# Designing a minibinder against a Bacillaceae cupin domain-containing protein

The target, a cupin domain-containing protein from Bacillaceae: MKLFRFAQEEGTLITQYDSHFKMTKLLANTGDVHMSCMYVNSGDCIGTHETTVPQLFLVVQGEGIVRGSDKQEMRVKAGEAAFWKAGEYHAARSETGMMAIVIEGLDIKPDQFMKEFLPTPTPETSLY

The starting minibinder, 64 residues long: RDIELYLANLDSEESRRSFRRFIRERRRELRRRGISATIEIVLEIPAAPGSSDVTVIVFEIIEN

The two are predicted to dock like this:
């Protein structure tokens, strides 16, 4: 599992056509992608199995916890994304609720466009 | 076909107007260049319930 930032401060200022707004490129793919909108309610969880294709999980509202094949749980918030490669165990949950955009495609490579970051482990990983 | 995905954060009326102008001019340019492409605004997501600040998701699809 890799984590990426796409928050406004990471965005590119668009000046083409005398424009003035920030935008982030998320992917370029030769071929189709699947997109879904996921609402993870307070106390809900999703995933719990291996992905069949690469998956990008873009948090756009709220915050949650994501987990990959190493079973280490990582905190994500609005403006942050998780990426799971094909065949990787994946899970997500939220205690307070979050909304995410899920993108699936064979050749998505988020590291080409977004800045990767190292997560801060959850407090439970620091006990004992 | 080639698919590009973009996300824009629009935190003011000025940025929203600028974004709408950008999409219009981008579509016009692609037509002028004879590029078979579609630009779709797929989602408009408020930063919070009732907020005027929005996140938009845009596909640009180029037919080969």
């Amino acid at each position: 599992m890799k984590l990426f930032r796409f928050a406004q401060e990471e965005g590119t200022l668009i000046t083409q056509y005398d424009s003035h707004f920030k935008m982030t490129k998320l992917l370029a793919n030769t071929g189709d992608v699947h997109m879904s909108c996921m609402y993870v309610n307070s106390g809900d969880c999703i995933g719990t199995h291996e992905t069949t294709v690469p998956q990008l999980f873009l948090v756009v509202q709220g915050e949650g916890i994501v987990r990959g094949s190493d079973k280490q749980e990582m905190r994500v918030k609005a403006g942050e994304a998780a990426f799971w490669k094909a065949g990787e165990y994946h899970a997500a949950r939220s205690e307070t609720g979050m909304m995410a955009i899920v993108i699936e495609g064979l050749d998505i490579k988020p590291d080409q466009f977004m800045k990767e970051f190292l997560p801060t482990p959850t407090p439970e990983t620091s006990l004992y | 076909r080639d698919i590009e995905l973009y996300l824009a954060n629009l935190d003011s009326e000025e940025s929203r107007r600028s974004f709408r102008r950008f999409i219009r001019e981008r579509r016009r340019e692609l037509r002028r260049r004879g590029i078979s492409a579609t630009i779709e605004i797929v989602l408009e997501i408020p930063a919070a319930p009732g907020s005027s600040d929005v996140t938009v998701i845009v596909f640009e699809i180029i037919e080969n």

The binder's first strand pairs, backbone to backbone, with the target strand running from Lys22 to Asn29. Its helix lies against target Phe21 and the neighbouring loop, which includes Tyr17 through His20. Its second and third strands cover a largely hydrophobic target surface that includes Val33, Met35, Val60, Met99 and Ile101.

All structures and binding effects here come from computation, not experiment. Each variant is made from, and compared with, the best design so far, called the template.

## 1. L7D+F22A

Is L7D+F22A worth making? Binder Leu7 rests against target Phe6 and Leu26, while binder Phe22 reaches from the helix to target Ile14, Tyr17, Ser19, Phe21 and Met23.

Probably not; binding is predicted to fall sharply. Asp7 keeps the same neighbours, but Ala22 reaches only target Phe21. Placing a charge among hydrophobic groups and removing a well-surrounded ring could both be costly, and this variant cannot separate them.

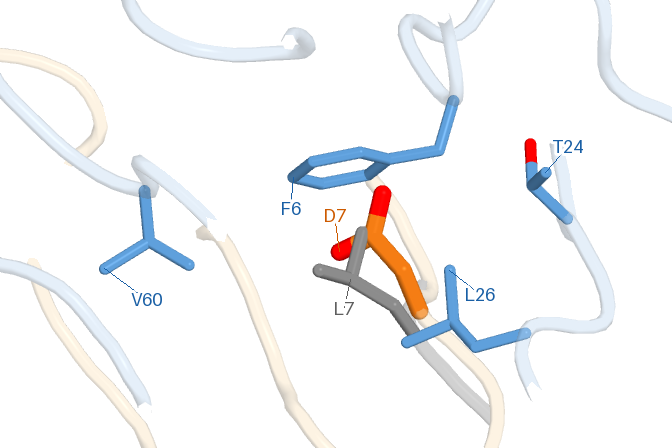
L7D, with the old side chain in gray, the new one in orange, and target Phe6, Thr24, Leu26 and Val60 in blue. The close-ups each come from a single predicted structure, whose polar contacts are dashed; the text counts only contacts that most of the models share.

## 2. E14R

How does E14R affect recognition of the target? Glu14, on the binder's helix, has no steady partner across the interface.

Predicted recognition improves, and E14R enters the template. Arg14 lies against target His20, while binder Ser15 and Ser18 gain contacts with target Phe21 and Ser19, respectively. The longer side chain probably helps settle this end of the helix against the loop.

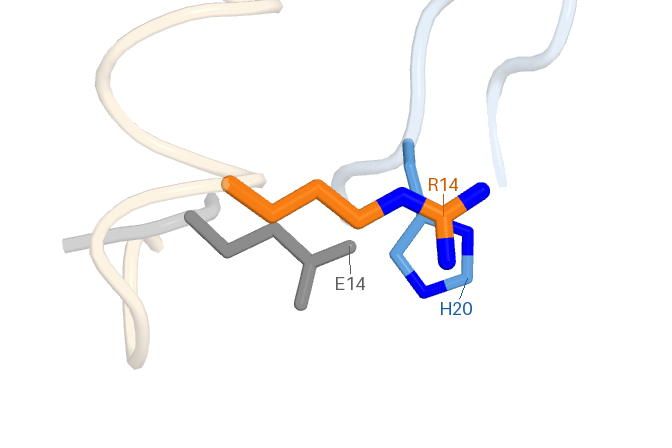
E14R beside target His20.

## 3. L7I+S18E

How does L7I+S18E stack up against the template? Binder Leu7 touches target Phe6 and pairs with the Thr24 backbone. On the helix, Ser18 touches target Ser19 and hydrogen-bonds to the His20 backbone.

Behind it in predicted binding. Ile7 adds side-chain contacts with target Thr24 and Leu26, and Glu18 with His20, but the binder's first two residues lose hydrogen bonds. These changes do not show which mutation is responsible.

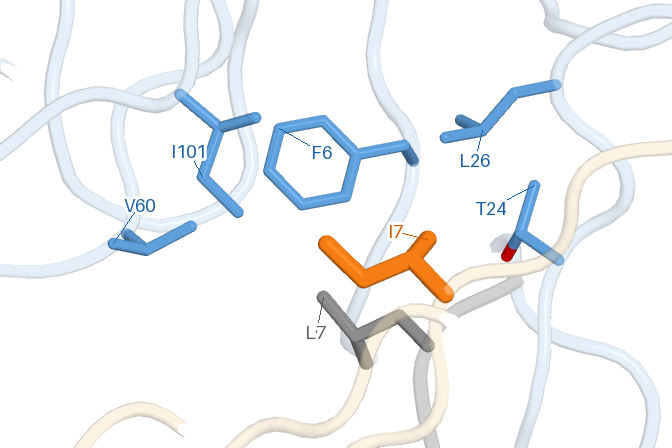
L7I among target Phe6, Thr24, Leu26, Val60 and Ile101.

## 4. L7I+T55L

Would L7I+T55L be worthwhile? Binder Leu7 sits against target Phe6, while Thr55, on the third strand, makes no steady target contact.

Probably, yes. A gain in binding is predicted, and both mutations join E14R in the template. Ile7 touches target Leu26 as well as Phe6, and Leu55 reaches target Val60. Broader hydrophobic coverage is a plausible reason, though neither mutation can be credited alone.

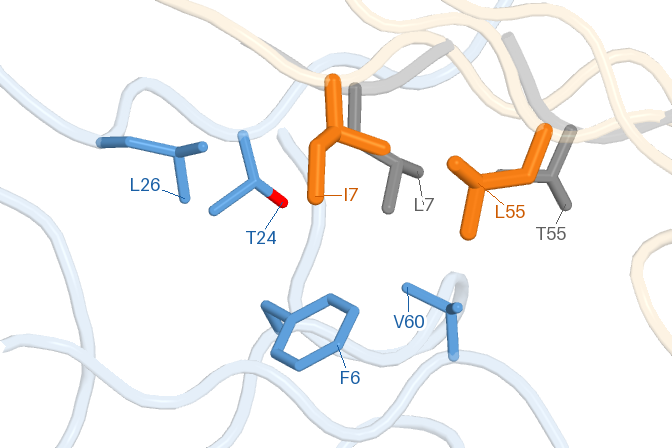
L7I+T55L with target Phe6, Thr24, Leu26 and Val60.

## 5. S18E

What does S18E alone do to recognition? Binder Ser18 lies beside target Ser19 and bonds to the backbone of His20.

Predicted recognition suffers badly. Glu18 keeps the hydrogen bond and now leans on target His20, but binder Arg14, Ser15 and Phe22 lose their contacts with target His20, Phe21 and Ser19, respectively. The larger side chain seems to gain its contact at its neighbours' expense.

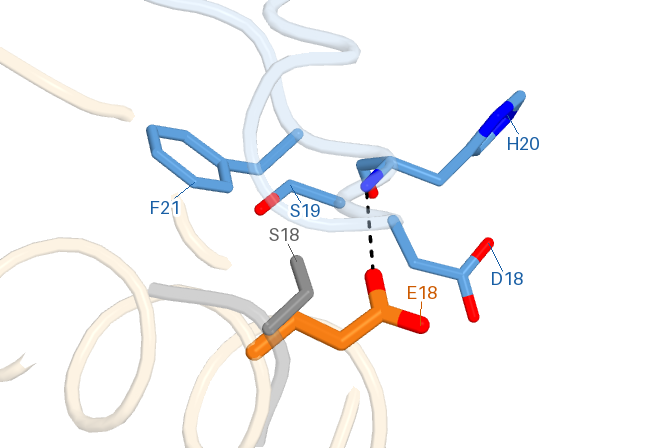
S18E beside target Asp18, Ser19, His20 and Phe21.

## 6. I3L+N9I

Where does I3L+N9I stand against the template? In the binder's first strand, Ile3 makes backbone hydrogen bonds with target Asn29 and Thr30. Binder Asn9 makes one with target Lys22 and touches Gln8.

Behind it, with weaker binding expected. Leu3 touches target Leu27, Thr30 and Val33, and Ile9 still meets Gln8, but the backbone bonds to Thr30 and Lys22 disappear. Binder Phe59 also leaves target Val33 and Met35. Looser pairing at both ends of the strand may outweigh the added packing.

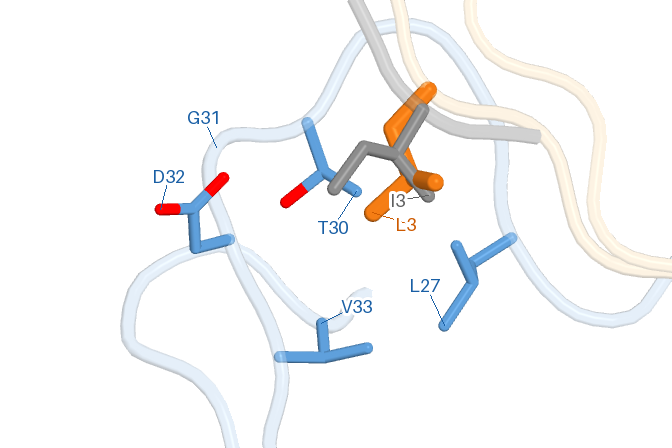
I3L near target Leu27, Thr30, Gly31, Asp32 and Val33.

## 7. F22Y

Is there anything to gain from F22Y? The ring of binder Phe22 nestles among target Ile14, Tyr17, Ser19, Phe21 and Met23.

Not for binding; little change is expected, and the template keeps Phe22. Tyr22 meets all the same partners, which suggests that the shared aromatic ring does the work and the hydroxyl is simply tolerated.

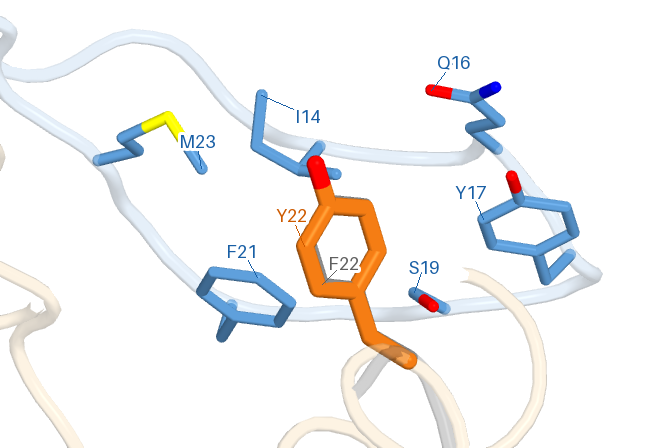
F22Y among target Ile14, Tyr17, Ser19, Phe21 and Met23.

## 8. I7L+A8V

How does recognition respond to I7L+A8V? In the first strand, binder Ile7 touches target Phe6 and Leu26, and binder Ala8 touches target Phe21.

Predicted recognition looks essentially the same, so the template stands. Leu7 keeps the same partners, and Val8 adds target Met23, while binder Tyr6 loses target Lys25 and binder Phe22 loses Ser19. These modest hydrophobic swaps appear acceptable, at least together.

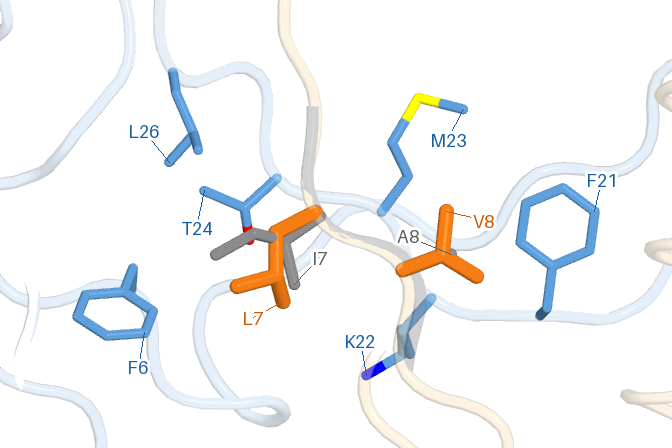
I7L+A8V with target Phe6, Phe21, Met23, Thr24 and Leu26.

## 9. I7Q+R21F

How does I7Q+R21F compare with the template? Binder Ile7 covers target Phe6 and Leu26. From the helix, Arg21 hydrogen-bonds to the backbone of target Tyr17 and Asp18.

It trails in predicted binding. Gln7 still touches Phe6 and bonds to its backbone, but loses Leu26. The binder's new Phe21 rests on target Tyr17 without arginine's hydrogen bonds. Either the lost hydrophobic cover or the lost bonds to the loop could explain the decline.

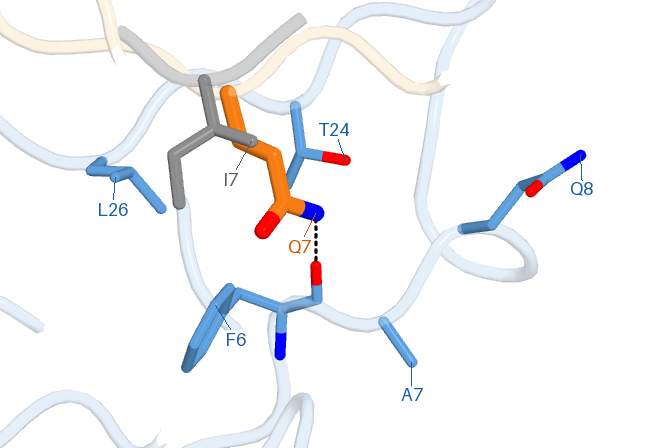
I7Q near target Phe6, Gln8, Thr24 and Leu26.

## 10. L5G

Does L5G pay off? Binder Leu5, midway along the first strand, touches target Leu26, Leu27 and Ile103 and forms backbone hydrogen bonds with both leucines.

Not for binding, which is predicted to stay about level, so Leu5 remains. Gly5 keeps the backbone bonds but gives up the side-chain contacts, at surprisingly little cost. New contacts elsewhere, including binder Ile3 with target Val33 and binder Arg1 with target Gly31, may compensate.

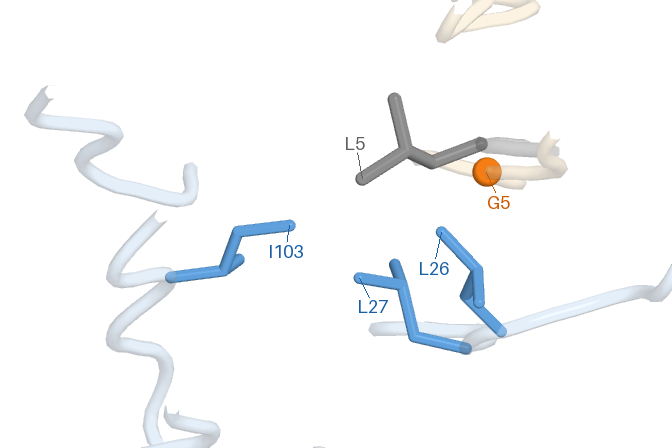
L5G beside target Leu26, Leu27 and Ile103.

## 11. D11G

What effect does D11G have on recognition? Asp11, in the loop between the binder's first strand and helix, touches target Gln8 and hydrogen-bonds to it.

Recognition is predicted to suffer. Gly11 has no steady target contact. Losing the polar link is the likely cause, and glycine may also make the loop more flexible.

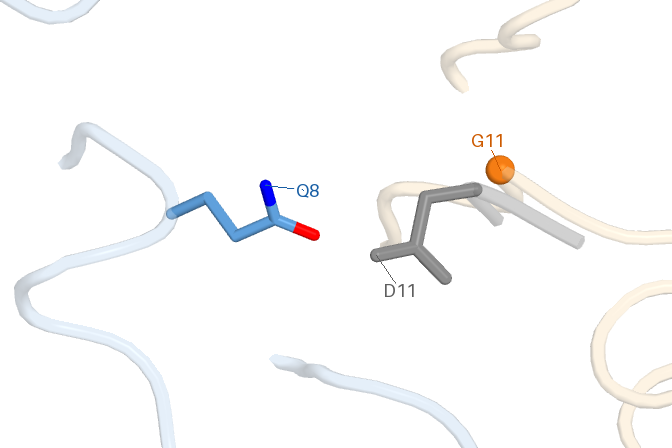
D11G beside target Gln8.

## 12. R14Q+F19P

How does R14Q+F19P measure up to the template? On the binder's helix, Arg14 meets target His20 and Phe19 meets target Phe21.

Far behind it in predicted binding. Neither new residue makes a steady target contact. Binder Ser15 and Ser18 also lose packing, and Asp11 loses its hydrogen bond to target Gln8. Proline lacks the backbone NH that a helix relies on and may distort this region, though losing arginine could contribute too.

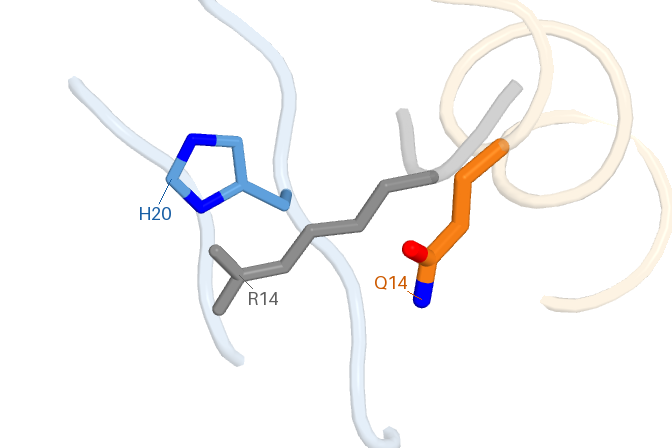
R14Q beside target His20.

## 13. R1K

Is R1K worth adopting? Arg1, at the binder's amino terminus, only grazes target Thr30 and Asp32.

Not for binding; no real change is expected, and Arg1 stays. Lys1 forms a salt bridge with target Asp32, and binder Leu5 gains target Met35. A charge pair at a chain end may be too mobile and exposed to water to add much.

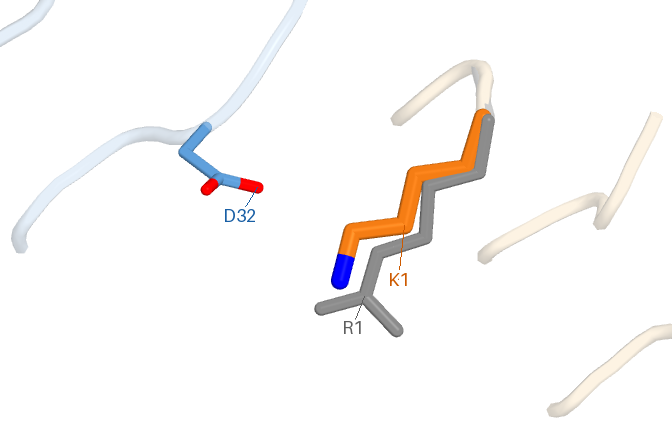
R1K beside target Asp32.

## 14. F22M

How well is the target recognised with F22M? Binder Phe22 spans target Ile14, Tyr17, Ser19, Phe21 and Met23.

Less well, according to the prediction. Met22 retains only Tyr17 and Phe21, and binder Glu29 and Phe59 also lose packing against the target. Methionine is hydrophobic, but its slender, flexible chain probably cannot fill this site as a flat ring does.

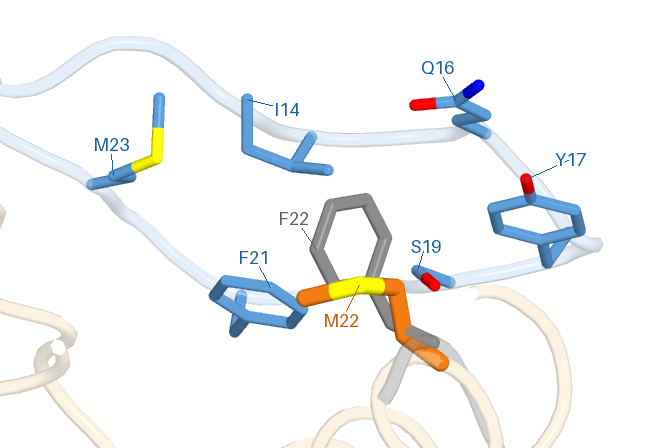
F22M among target Ile14, Tyr17, Ser19, Phe21 and Met23.

## 15. D11L+F22M

How does D11L+F22M fare against the template? Binder Asp11 hydrogen-bonds to target Gln8, and binder Phe22 occupies the site stretching from target Ile14 to Met23.

Far behind it in computed binding. Leu11 touches Gln8 without the hydrogen bond, and Met22 misses Ile14 and Met23. A new salt bridge from binder Arg21 to target Asp18 does not rescue the variant. The drop exceeds that of F22M alone, again suggesting that the polar link at position 11 matters.

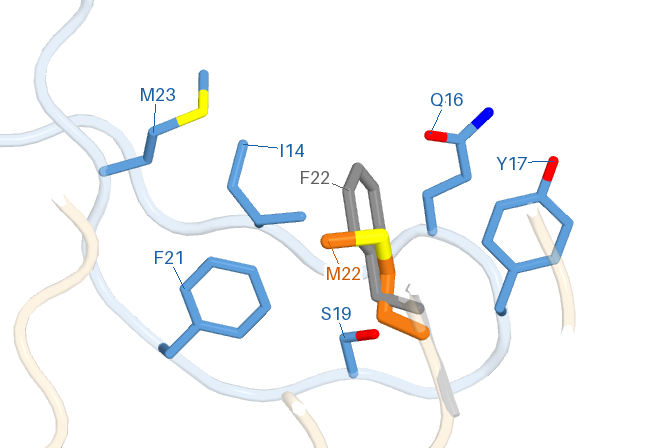
F22M with target Ile14, Gln16, Tyr17, Ser19, Phe21 and Met23.

## 16. R14M+F19M

Would R14M+F19M be a useful change? It replaces the binder helix residues that lie against target His20 and Phe21, respectively.

Probably not; binding is predicted to fall. Met19 still touches target Phe21, but Met14 finds no steady partner. Binder Ser15 loses target Phe21, and binder Ser18 and Phe22 lose Ser19. This largely reverses the helix contacts gained with E14R, pointing to position 14 without ruling out F19M.

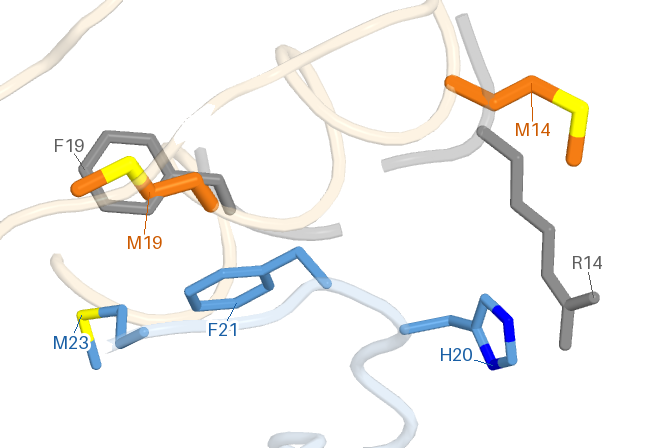
R14M+F19M near target His20, Phe21 and Met23.

## 17. S18Q

What happens to recognition with S18Q? Binder Ser18 fits beside target Ser19 and hydrogen-bonds to the His20 backbone.

Predicted recognition suffers greatly. Gln18 behaves like glutamate in variant 5, keeping the bond and leaning on His20 while binder Arg14, Ser15 and Phe22 lose the same contacts. Because glutamine is neutral, size is a likelier explanation than charge.

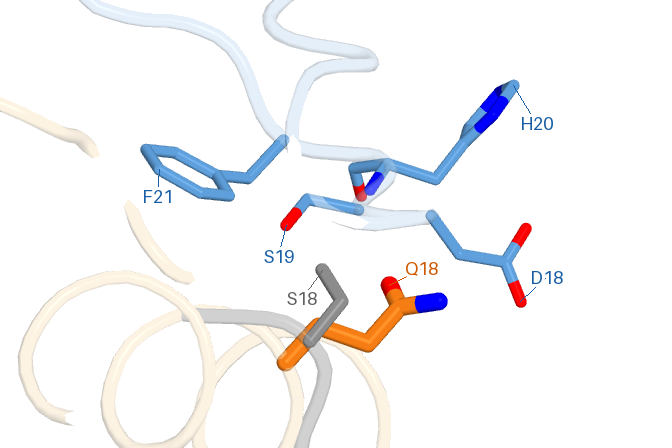
S18Q beside target Asp18, Ser19, His20 and Phe21.

## 18. E4F

How does E4F stack up against the template? Glu4, in the binder's first strand, touches target Lys25 and Ala28 and forms a salt bridge with the lysine.

Behind it in predicted binding. Phe4 keeps only Ala28, and binder Ile3, Leu5 and Tyr6 lose contacts with target Thr30, Leu27 and Lys25, respectively. The salt bridge may help hold this stretch of strand in place.

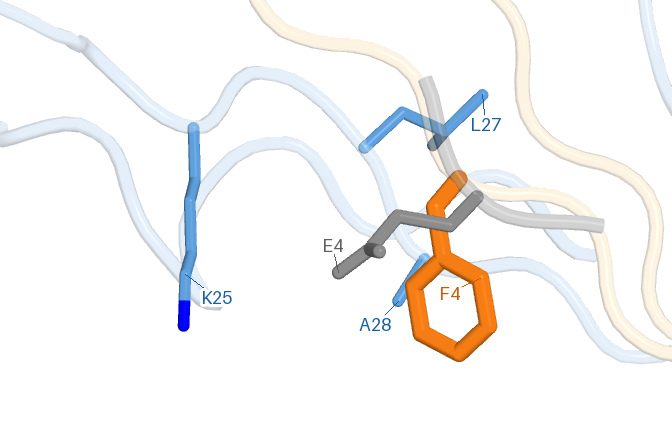
E4F near target Lys25, Leu27 and Ala28.

## The resulting design

The best design is variant 4, which carries L7I+E14R+T55L and is predicted to bind far better than the starting minibinder.

Its sequence: RDIELYIANLDSERSRRSFRRFIRERRRELRRRGISATIEIVLEIPAAPGSSDVLVIVFEIIEN

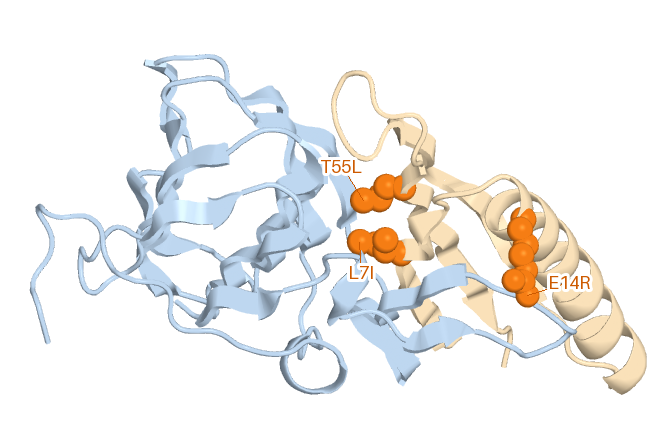
The whole final complex, with the target in pale blue, the binder in pale orange and the side chains changed by L7I+E14R+T55L as orange spheres.

## What this target wants from a binder

The predictions favor a first strand that stays paired with the target from Lys22 to Thr30. Along it, they favor glutamate at binder position 4, facing target Lys25, and isoleucine or leucine at position 7, against target Phe6 and Leu26. Just beyond the strand, binder Asp11 supplies a hydrogen bond to target Gln8 that neither glycine nor leucine replaces.

On the binder's helix, they favor arginine at position 14 against target His20, a small serine at 18, and an aromatic ring at 22, whether phenylalanine or tyrosine. Binder Phe19, Arg21 and Leu55 also belong to the favored design, although these positions are only ever changed alongside others. Binder positions 1 and 5 tolerate the substitutions tried.

The changes to avoid, by these predictions, are a long side chain at binder position 18, loss of the ring at 22, and removal of the polar links at 4 and 11. Paired mutations also caution against a polar residue at 7 or proline within the helix. An added contact appears useful only when the surrounding interface keeps its fit.